# Tuning an antibody Fv against a Roadblock/LC7 domain

The target, a Roadblock/LC7 domain from Rhodobacterales: MTPEILRHLRKRLPDCELVLYADIASGTVLASDARLAHPQENLDTICSCARAFLNAPRLASHDLTNEAVFQTPTAKRVFLRAFADPCEALACICGPESDLAEVLDAMRAALAEAAPEDFGENILEFREAVAK

The starting antibody Fv: VH: EVQLQQSGPDLVKPGASVKISCKTSGYSATGYSFHWVKQSHGKSLEWIGGIDFDNGKTSYNQKFKDKATMTVDKSSSTGYMELRSLTSEDSAVYYCTRALNLSPSVNTFSYWGQGTLVTVSS VL: DIQMTQTTSSLSASLGDRVTITCSASQGIKRRLNWYQQKPDGTVKLLIYYAFVLKSGVPSRFSGSGSGTDYSLTISNLEPEDIATYYCQQGYSEPTTFGGGTKLEIK

Backbone model:
């Protein structure tokens, strides 16, 4: 995931304030793009939300939570797990009138574009590991 | 919802030119590229080319480089394709599409116009 | 140029059937493979991109798989609205290219 991909994603989404890419296993913000500057605490909070929603405890399930949407009166918060690395996730903070289908498709396209050419050989190994 | 509205069908004479329009509504064209696809009767789809809506940069299939010219009008969110020196082989349905991908080297066509029938007859 | 081949040009199936449409590329395309549905009225929709990612709003009975050169589209519970022609397309290398299509009929 590059800063250029994040900037293009944010610009094409109406009323999108922030896009953020993170390692949600370690809690590390890897890159972001925003219309207005954000304190690091705000970025870290969004990363924690992504981890909380995507890595919610699943006692007997082998399936991953790959998508989470959180709506407030002022924003839609959309979280997607990366295709190539299940420890990584993309977050978008958009206006409350944003079309969720368009936001999700734009985010998925960004994740697909950022994926390594040879990814997918390890996806089965990851799904088994995260089930723990 | 995103919609791509194309201009209506054209019946044209050999040697003439035609210009097809494609207007985007429901979402901004900013950050997207528009592409054009040809489908001759009973045949598969052929990519003609794409144009970056923001900077007007084009990429053409070499097969169509001397046939088609793509332009955009940012203020009206409208793309155009002109086909010139028309022959019967140019009779087809022409689609405009909006790419889903951010990279100019990757083409996934997320939304399609309704198609414009061009008939070239003498 | 990368040639995309759909060896089955026409296919008939019964309602409720599981249908698989295949597509092969003349070289590896790293899952940059898309599937489109063209209805008889000419309407075209993206179904699946990146070999396996379902476009928002597409029914979950559609799925895609494959890697390297060999890809497939599966419809797990065929419905009347699935009468269409299905095209694969590679988004890996310019010029982007389409398969010849597979026409699906319900019978």
């Amino acid at each position: 995931m590059t800063p250029e991909i994040l900037r293009h994603l944010r610009k094409r989404l109406p009323d999108c304030e922030l896009v953020l890419y993170a390692d949600i296993a370690s809690g590390t913000v890897l890159a972001s793009d925003a219309r207005l500057a954000h304190p690091q605490e705000n970025l870290d909070t969004i990363c924690s939300c992504a981890r909380a929603f995507l890595n919610a405890p699943r006692l007997a399930s082998h399936d991953l939570t790959n998508e989470a949407v959180f709506q407030t009166p002022t924003a839609k918060r959309v979280f997607l797990r990366a295709f190539a690395d299940p420890c990584e996730a993309l977050a978008c903070i958009c206006g409350p009138e944003s079309d969720l289908a368009e936001v999700l498709d734009a985010m998925r396209a960004a994740l697909a574009e950022a994926a390594p050419e040879d990814f997918g050989e390890n996806i089965l190994e990851f799904r088994e590991a995260v089930a723990k | 919802e995103v919609q791509l509205q194309q201009s209506g069908p054209d019946l044209v004479k050999p040697g003439a030119s035609v210009k097809i329009s494609c207007k985007t509504s429901g979402y901004s064209a900013t950050g997207y590229s528009f592409h054009w696809v040809k489908q001759s009767h009973g045949k598969s789809l052929e990519w003609i080319g794409g144009i970056d809506f923001d900077n007007g940069k084009t990429s053409y299939n070499q097969k169509f480089k001397d046939k088609a010219t793509m332009t955009v009008d940012k203020s009206s969110s409208t793309g155009y394709m002109e086909l010139r020196s028309l022959t019967s082989e140019d009779s087809a349905v022409y689609y405009c599409t909006r790419a889903l991908n951010l990279s100019p080297s990757v083409n996934t066509f997320s939304y399609w116009g309704q198609g414009t029938l061009v008939t070239v007859s003498s | 140029d990368i040639q995309m081949t759909q060896t089955t040009s026409s296919l008939s199936a019964s309602l409720g059937d599981r249908v698989t449409i295949t597509c092969s590329a003349s070289q590896g395309i790293k899952r940059r493979l898309n599937w489109y549905q063209q209805k008889p009225d000419g309407t075209v929709k993206l179904l699946i991109y990146y070999a396996f990612v379902l476009k928002s709003g597409v029914p979950s009975r559609f799925s895609g798989s494959g890697s390297g050169t060999d890809y497939s589209l599966t419809i797990s519970n065929l419905e009347p609205e699935d009468i269409a022609t299905y095209y694969c397309q590679q988004g890996y290398s310019e010029p982007t290219t389409f398969g010849g299509g597979t026409k699906l009929e319900i019978k």

The site was largely helical. It joined the target's N-terminal helix, bearing His8, Lys11 and Arg12, to a helix on which acidic Glu102, Asp105 and Glu113 lay among Arg108 and several alanines. Loops carrying Phe83, Glu117 and Phe119 bordered it. VH reached across both helices, while VL met the second helix and the loops.

Binder residues are labelled VH or VL and numbered sequentially along each chain; unlabelled residues belong to the target. All structures and binding effects here were computed, and none was measured. Each variant was compared with the baseline, the best design up to that point.

## The VH loops at the edge of the site

The first variant combined VH F53Y and VH N55D in CDR-H2, where neither original residue had a lasting contact with the target. It showed better predicted binding and became the baseline. The new residues also stayed clear of the target, but VL Arg31 gained a hydrogen bond to the Pro116 backbone and contact with Phe119. The benefit may have been indirect, and could not be assigned to either change.

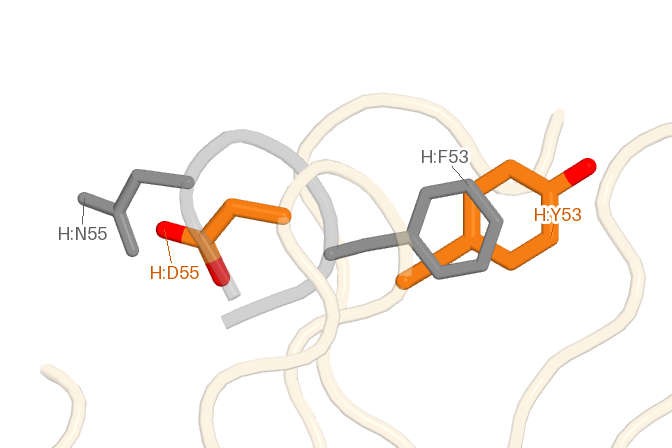
VH F53Y and VH N55D, with old side chains gray and new ones orange; target residues, blue in close-ups, are too distant to appear here. These views use one predicted model apiece and draw its polar contacts as dashes; some don't hold up in repeat predictions, and the text doesn't count them.

VH S105K and VH S110D replaced two CDR-H3 serines that lacked steady target contacts. This variant behaved as an improved binder in the model, and both changes were carried into the baseline. VH Lys105 found no partner, VH Asp110 sat near the like-charged Glu102, and the contacts of VH Val2 with Glu102 and VL Arg31 with Pro116 disappeared. These contacts did not explain the gain.

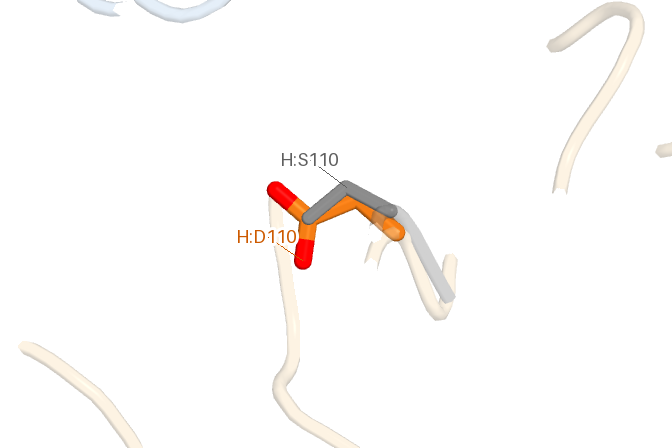
VH S110D, with no target residue near enough to be drawn.

## Around target Arg12

VH N101I replaced a CDR-H3 residue whose backbone hydrogen-bonded to Arg12, and VL G91S changed a CDR-L3 position without a steady contact. With both applied, predicted binding fell sharply, so the baseline stood. VH Ile101 kept the bond and added packing against Ala109 and Glu113, while VL Phe52 left Phe83. Either change may have strained a loop, a cost that extra packing need not repay.

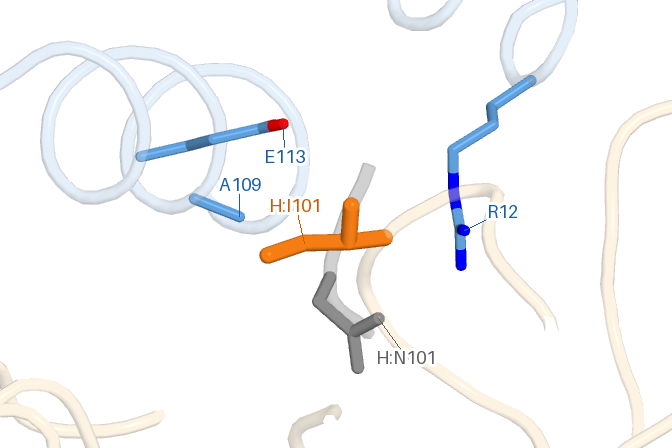
VH N101I with target Arg12, Ala109 and Glu113.

VH Y53P, at a noncontacting CDR-H2 position, was paired with VH L100D in CDR-H3. The leucine had rested against Asp105 and Ala109 and bonded to Arg12 through its backbone. The variant showed much poorer predicted binding and was dropped. VH Asp100 traded those interactions for a salt bridge with Arg12. VH Thr30 and VH Asp54 also lost Lys11, and VH Gly31 lost Arg12. Lost nonpolar packing or a loop distorted by proline could account for the result.

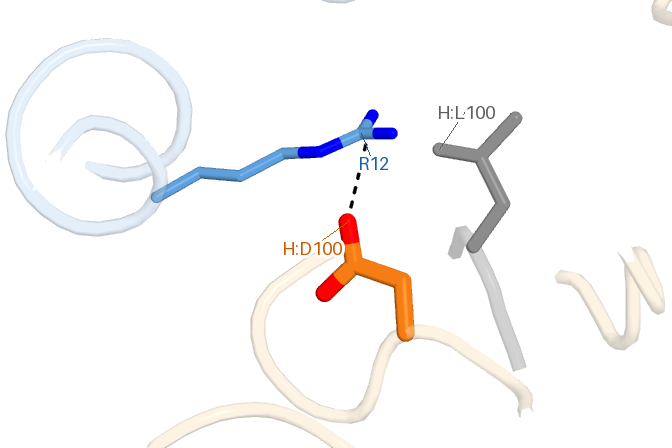
VH L100D beside target Arg12, with the old binder laid onto the new pose.

VH Y32R changed a CDR-H1 tyrosine lying against Arg12, and VH N101Q lengthened the asparagine whose backbone bonded to the same residue. The variant behaved as a severely compromised binder in the model. VH Gln101 kept its bond, and VH Arg32 formed a salt bridge with Glu102 but brought positive charge beside Arg12. Repulsion may have contributed, as may the loss of the Lys11 contacts and of the bond from VH Leu102 to Glu113.

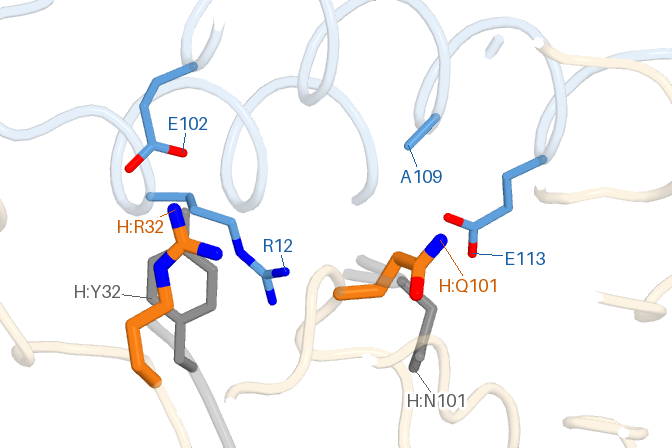
VH Y32R and VH N101Q with target Arg12, Glu102, Ala109 and Glu113.

## Between the helices and along the VL face

The next variant combined VH L102Y and VL S56R on the same baseline. VH Leu102 had nestled against His8, Leu9, Arg12 and Ala110, with backbone bonds to His8 and Glu113. VL Ser56, in CDR-L2, had touched Ala101 and hydrogen-bonded to Asp105 and Arg108. With these changes, predicted binding went down. The tyrosine made broader contacts, including a bond to the Ala106 backbone, while the arginine exchanged the serine's hydrogen bonds for a salt bridge with Asp105. VH Leu100 and VL Tyr49 both lost Asp105, suggesting that the larger side chains disturbed the fit there.

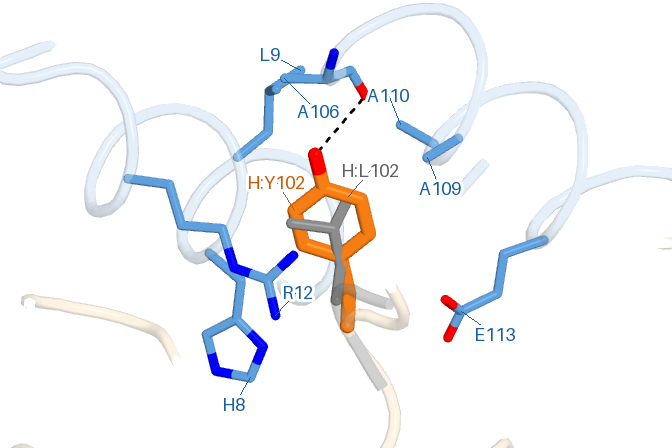
VH L102Y among target His8, Leu9, Arg12, Ala106, Ala109, Ala110 and Glu113.

VL Y49L accompanied VL S56K, another replacement of that hydrogen-bonding serine. The framework tyrosine had lain against Arg108 and Ala109 and bonded to the Asp105 backbone. This variant showed far poorer predicted binding. It could not be placed reliably on the target, so its contacts were unknown. Both changes removed hydroxyl groups near Asp105, a plausible cost.

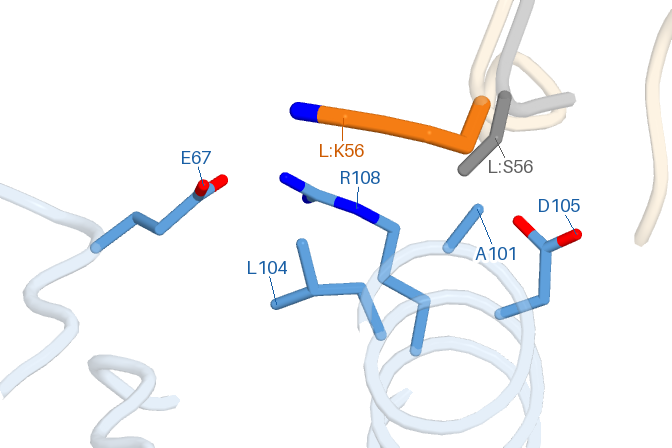
VL S56K with target Glu67, Ala101, Leu104, Asp105 and Arg108.

VH L102F replaced the leucine between the helices, and VL R31H replaced a CDR-L1 arginine that bonded to the Phe119 backbone and touched Gly120. The variant was modelled as a weaker binder than the baseline. VH Phe102 added packing against Ala109 and Glu113 but lost the backbone bond to His8. VL His31 bonded to the Gly120 backbone and reached Glu121 and Ile123. Leucine may suit this space better than an aromatic ring, although neither ring was tested alone.

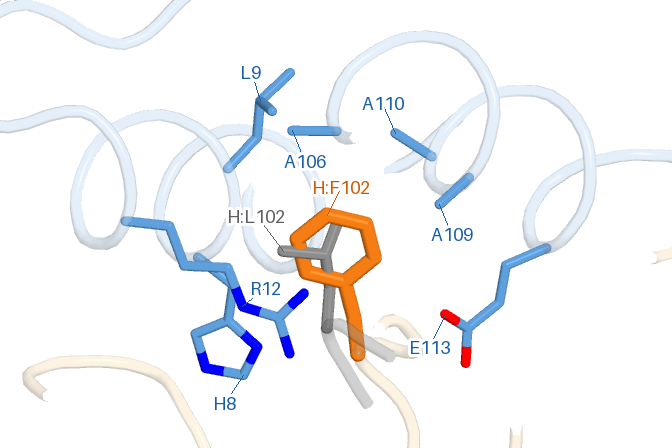
VH L102F among target His8, Leu9, Arg12, Ala106, Ala109, Ala110 and Glu113.

In CDR-L2, VL F52V removed the ring touching Phe83, while VL S56R again replaced the serine bonded to Asp105 and Arg108. With this pair applied, predicted binding declined. The binder shifted, VL Val52 met Ile123, and VL Arg56 formed its salt bridge with Asp105. Hydrogen bonds from VH Tyr111 to Glu102 and from VL Tyr49 to Asp105 were lost. A long cationic side chain seemed a poor substitute for the compact serine, though losing Phe83 may also have mattered.

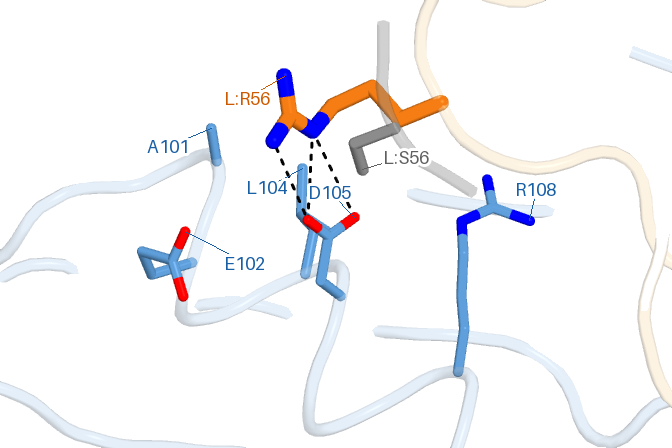
VL S56R with target Ala101, Glu102, Leu104, Asp105 and Arg108.

## The CDR-H3 backbone

VH N101S shortened the residue bonded to Arg12, and VH D110S removed the negative charge near Glu102. The variant showed much poorer predicted binding. VH Ser101 only grazed Arg12, and VH Ser110 made no lasting contact. VH Tyr27 now met Pro14, Asp99 and Glu102, while the Lys11 contacts and the bond from VH Gly31 to Arg12 vanished. Any relief from repulsion was apparently outweighed by this rearrangement.

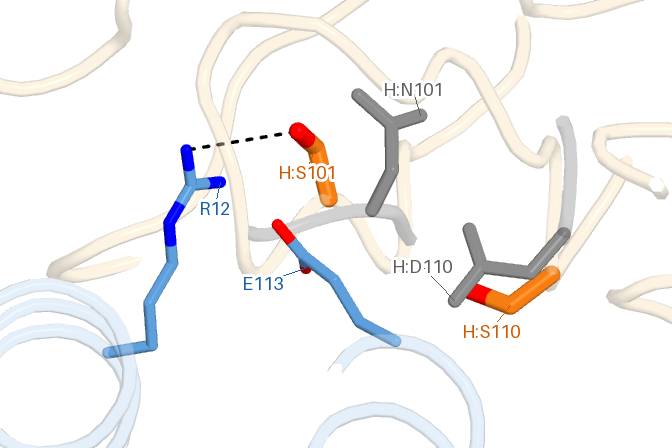
VH N101S and VH D110S with target Arg12 and Glu113.

VH L102Q made the side chain between the helices polar, and VH S103N changed its neighbour, whose backbone bonded to Glu113. The variant behaved as a greatly weakened binder in the model. VH Asn103 touched and hydrogen-bonded to Glu113, but VH Gln102 made only marginal contact with His8 and Arg12. Loss of the leucine's nonpolar packing was a likely cause.

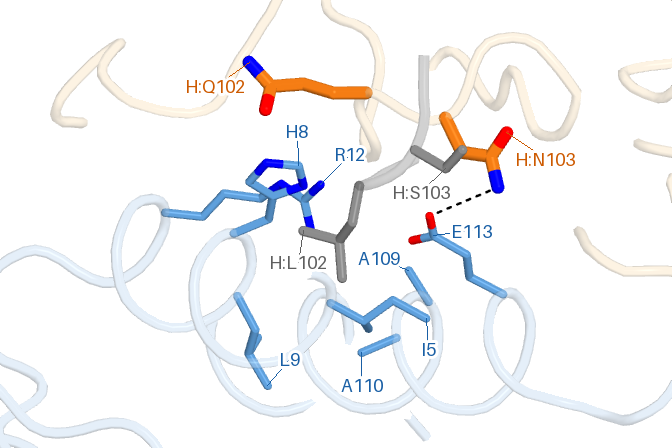
VH L102Q and VH S103N with target Ile5, His8, Leu9, Arg12, Ala109, Ala110 and Glu113.

VH N101G and VH S103G removed the side chains of residues whose backbones bonded to Arg12 and Glu113, respectively. With both applied, predicted binding dropped steeply. VH Gly101 kept its bond, but VH Gly103 disengaged and VL Tyr49 lost its bond to Asp105. Glycine increases backbone freedom, so the loop may have held its binding shape less well.

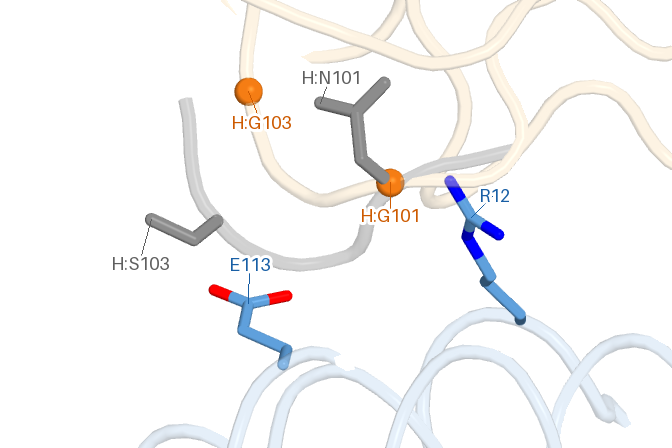
VH N101G and VH S103G with target Arg12 and Glu113.

## Target Lys11 and the surface around Ala109

VH D54E lengthened the CDR-H2 residue salt-bridged to Lys11, and VL Y49E replaced the tyrosine contacting Asp105, Arg108 and Ala109. The variant showed far poorer predicted binding. No dependable model of the complex emerged. Losing the tyrosine, as in VL Y49L, was a plausible cause, perhaps compounded by placing an acid near Asp105.

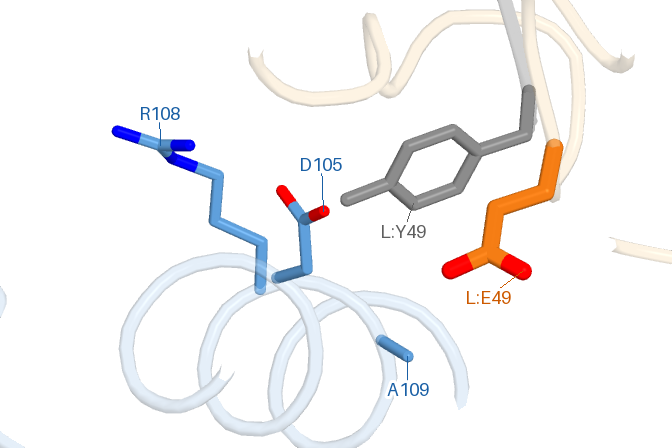
VL Y49E with target Asp105, Arg108 and Ala109.

VH L100M replaced the leucine contacting Arg12, Asp105 and Ala109, while VL Y50F removed the hydroxyl from a CDR-L2 tyrosine touching Ala112. The variant was modelled as a much weaker binder and was not kept. VL Phe50 spread onto Ala109 and Glu113, and CDR-H3 gained contacts with His8 and Glu113. However, VH Met100 scarcely reached Asp105 and Ala109, and the Lys11 contacts and the bond from VH Gly31 to Arg12 were lost. The same losses accompanied VH L100D, suggesting that the branched leucine helped seat VH on the target.

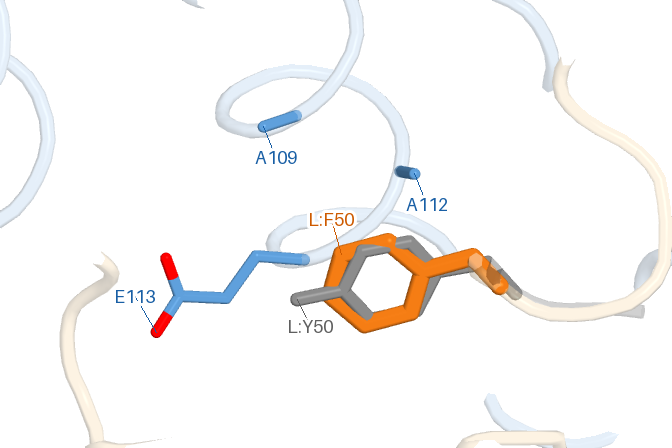
VL Y50F with target Ala109, Ala112 and Glu113.

## The whole interface

The best design carried VH F53Y, VH N55D, VH S105K and VH S110D. Its predicted binding was far better than that of the starting Fv, and its interface was modelled with moderate confidence.

Its sequence: VH: EVQLQQSGPDLVKPGASVKISCKTSGYSATGYSFHWVKQSHGKSLEWIGGIDYDDGKTSYNQKFKDKATMTVDKSSSTGYMELRSLTSEDSAVYYCTRALNLSPKVNTFDYWGQGTLVTVSS VL: DIQMTQTTSSLSASLGDRVTITCSASQGIKRRLNWYQQKPDGTVKLLIYYAFVLKSGVPSRFSGSGSGTDYSLTISNLEPEDIATYYCQQGYSEPTTFGGGTKLEIK

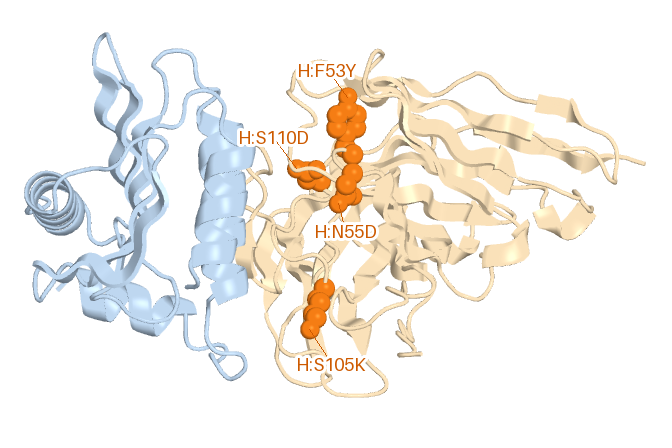
The final complex, with the target pale blue, the binder pale orange and side chains that differ from the start as orange spheres.

Because changes came in pairs, preferences at single positions remain inferences. The predictions favored leucine at VH 100 and VH 102 for nonpolar packing against the helices, with VH Asn101 and VH Ser103 supporting backbone bonds to Arg12 and Glu113. Around this core they favored aromatic VH Tyr32 against Arg12, acidic VH Asp54 opposite Lys11, and the hydroxyl-bearing VL Tyr49 and VL Ser56 beside Asp105 and Arg108. Salt bridges from VH Arg98 to Glu102, VL Lys55 to Asp105 and VL Lys30 to Glu117 also supported the modelled interface, but were never varied.

The predictions disfavored aromatic or polar replacements for VH Leu102, aspartate or methionine at VH 100, glycines in the contacting stretch of CDR-H3, positive charge beside Arg12, long basic residues at VL 56, and loss of VL Tyr49. They favored keeping the contacting residues and placing polar or charged changes at nearby VH loop positions that had no steady hold on the target.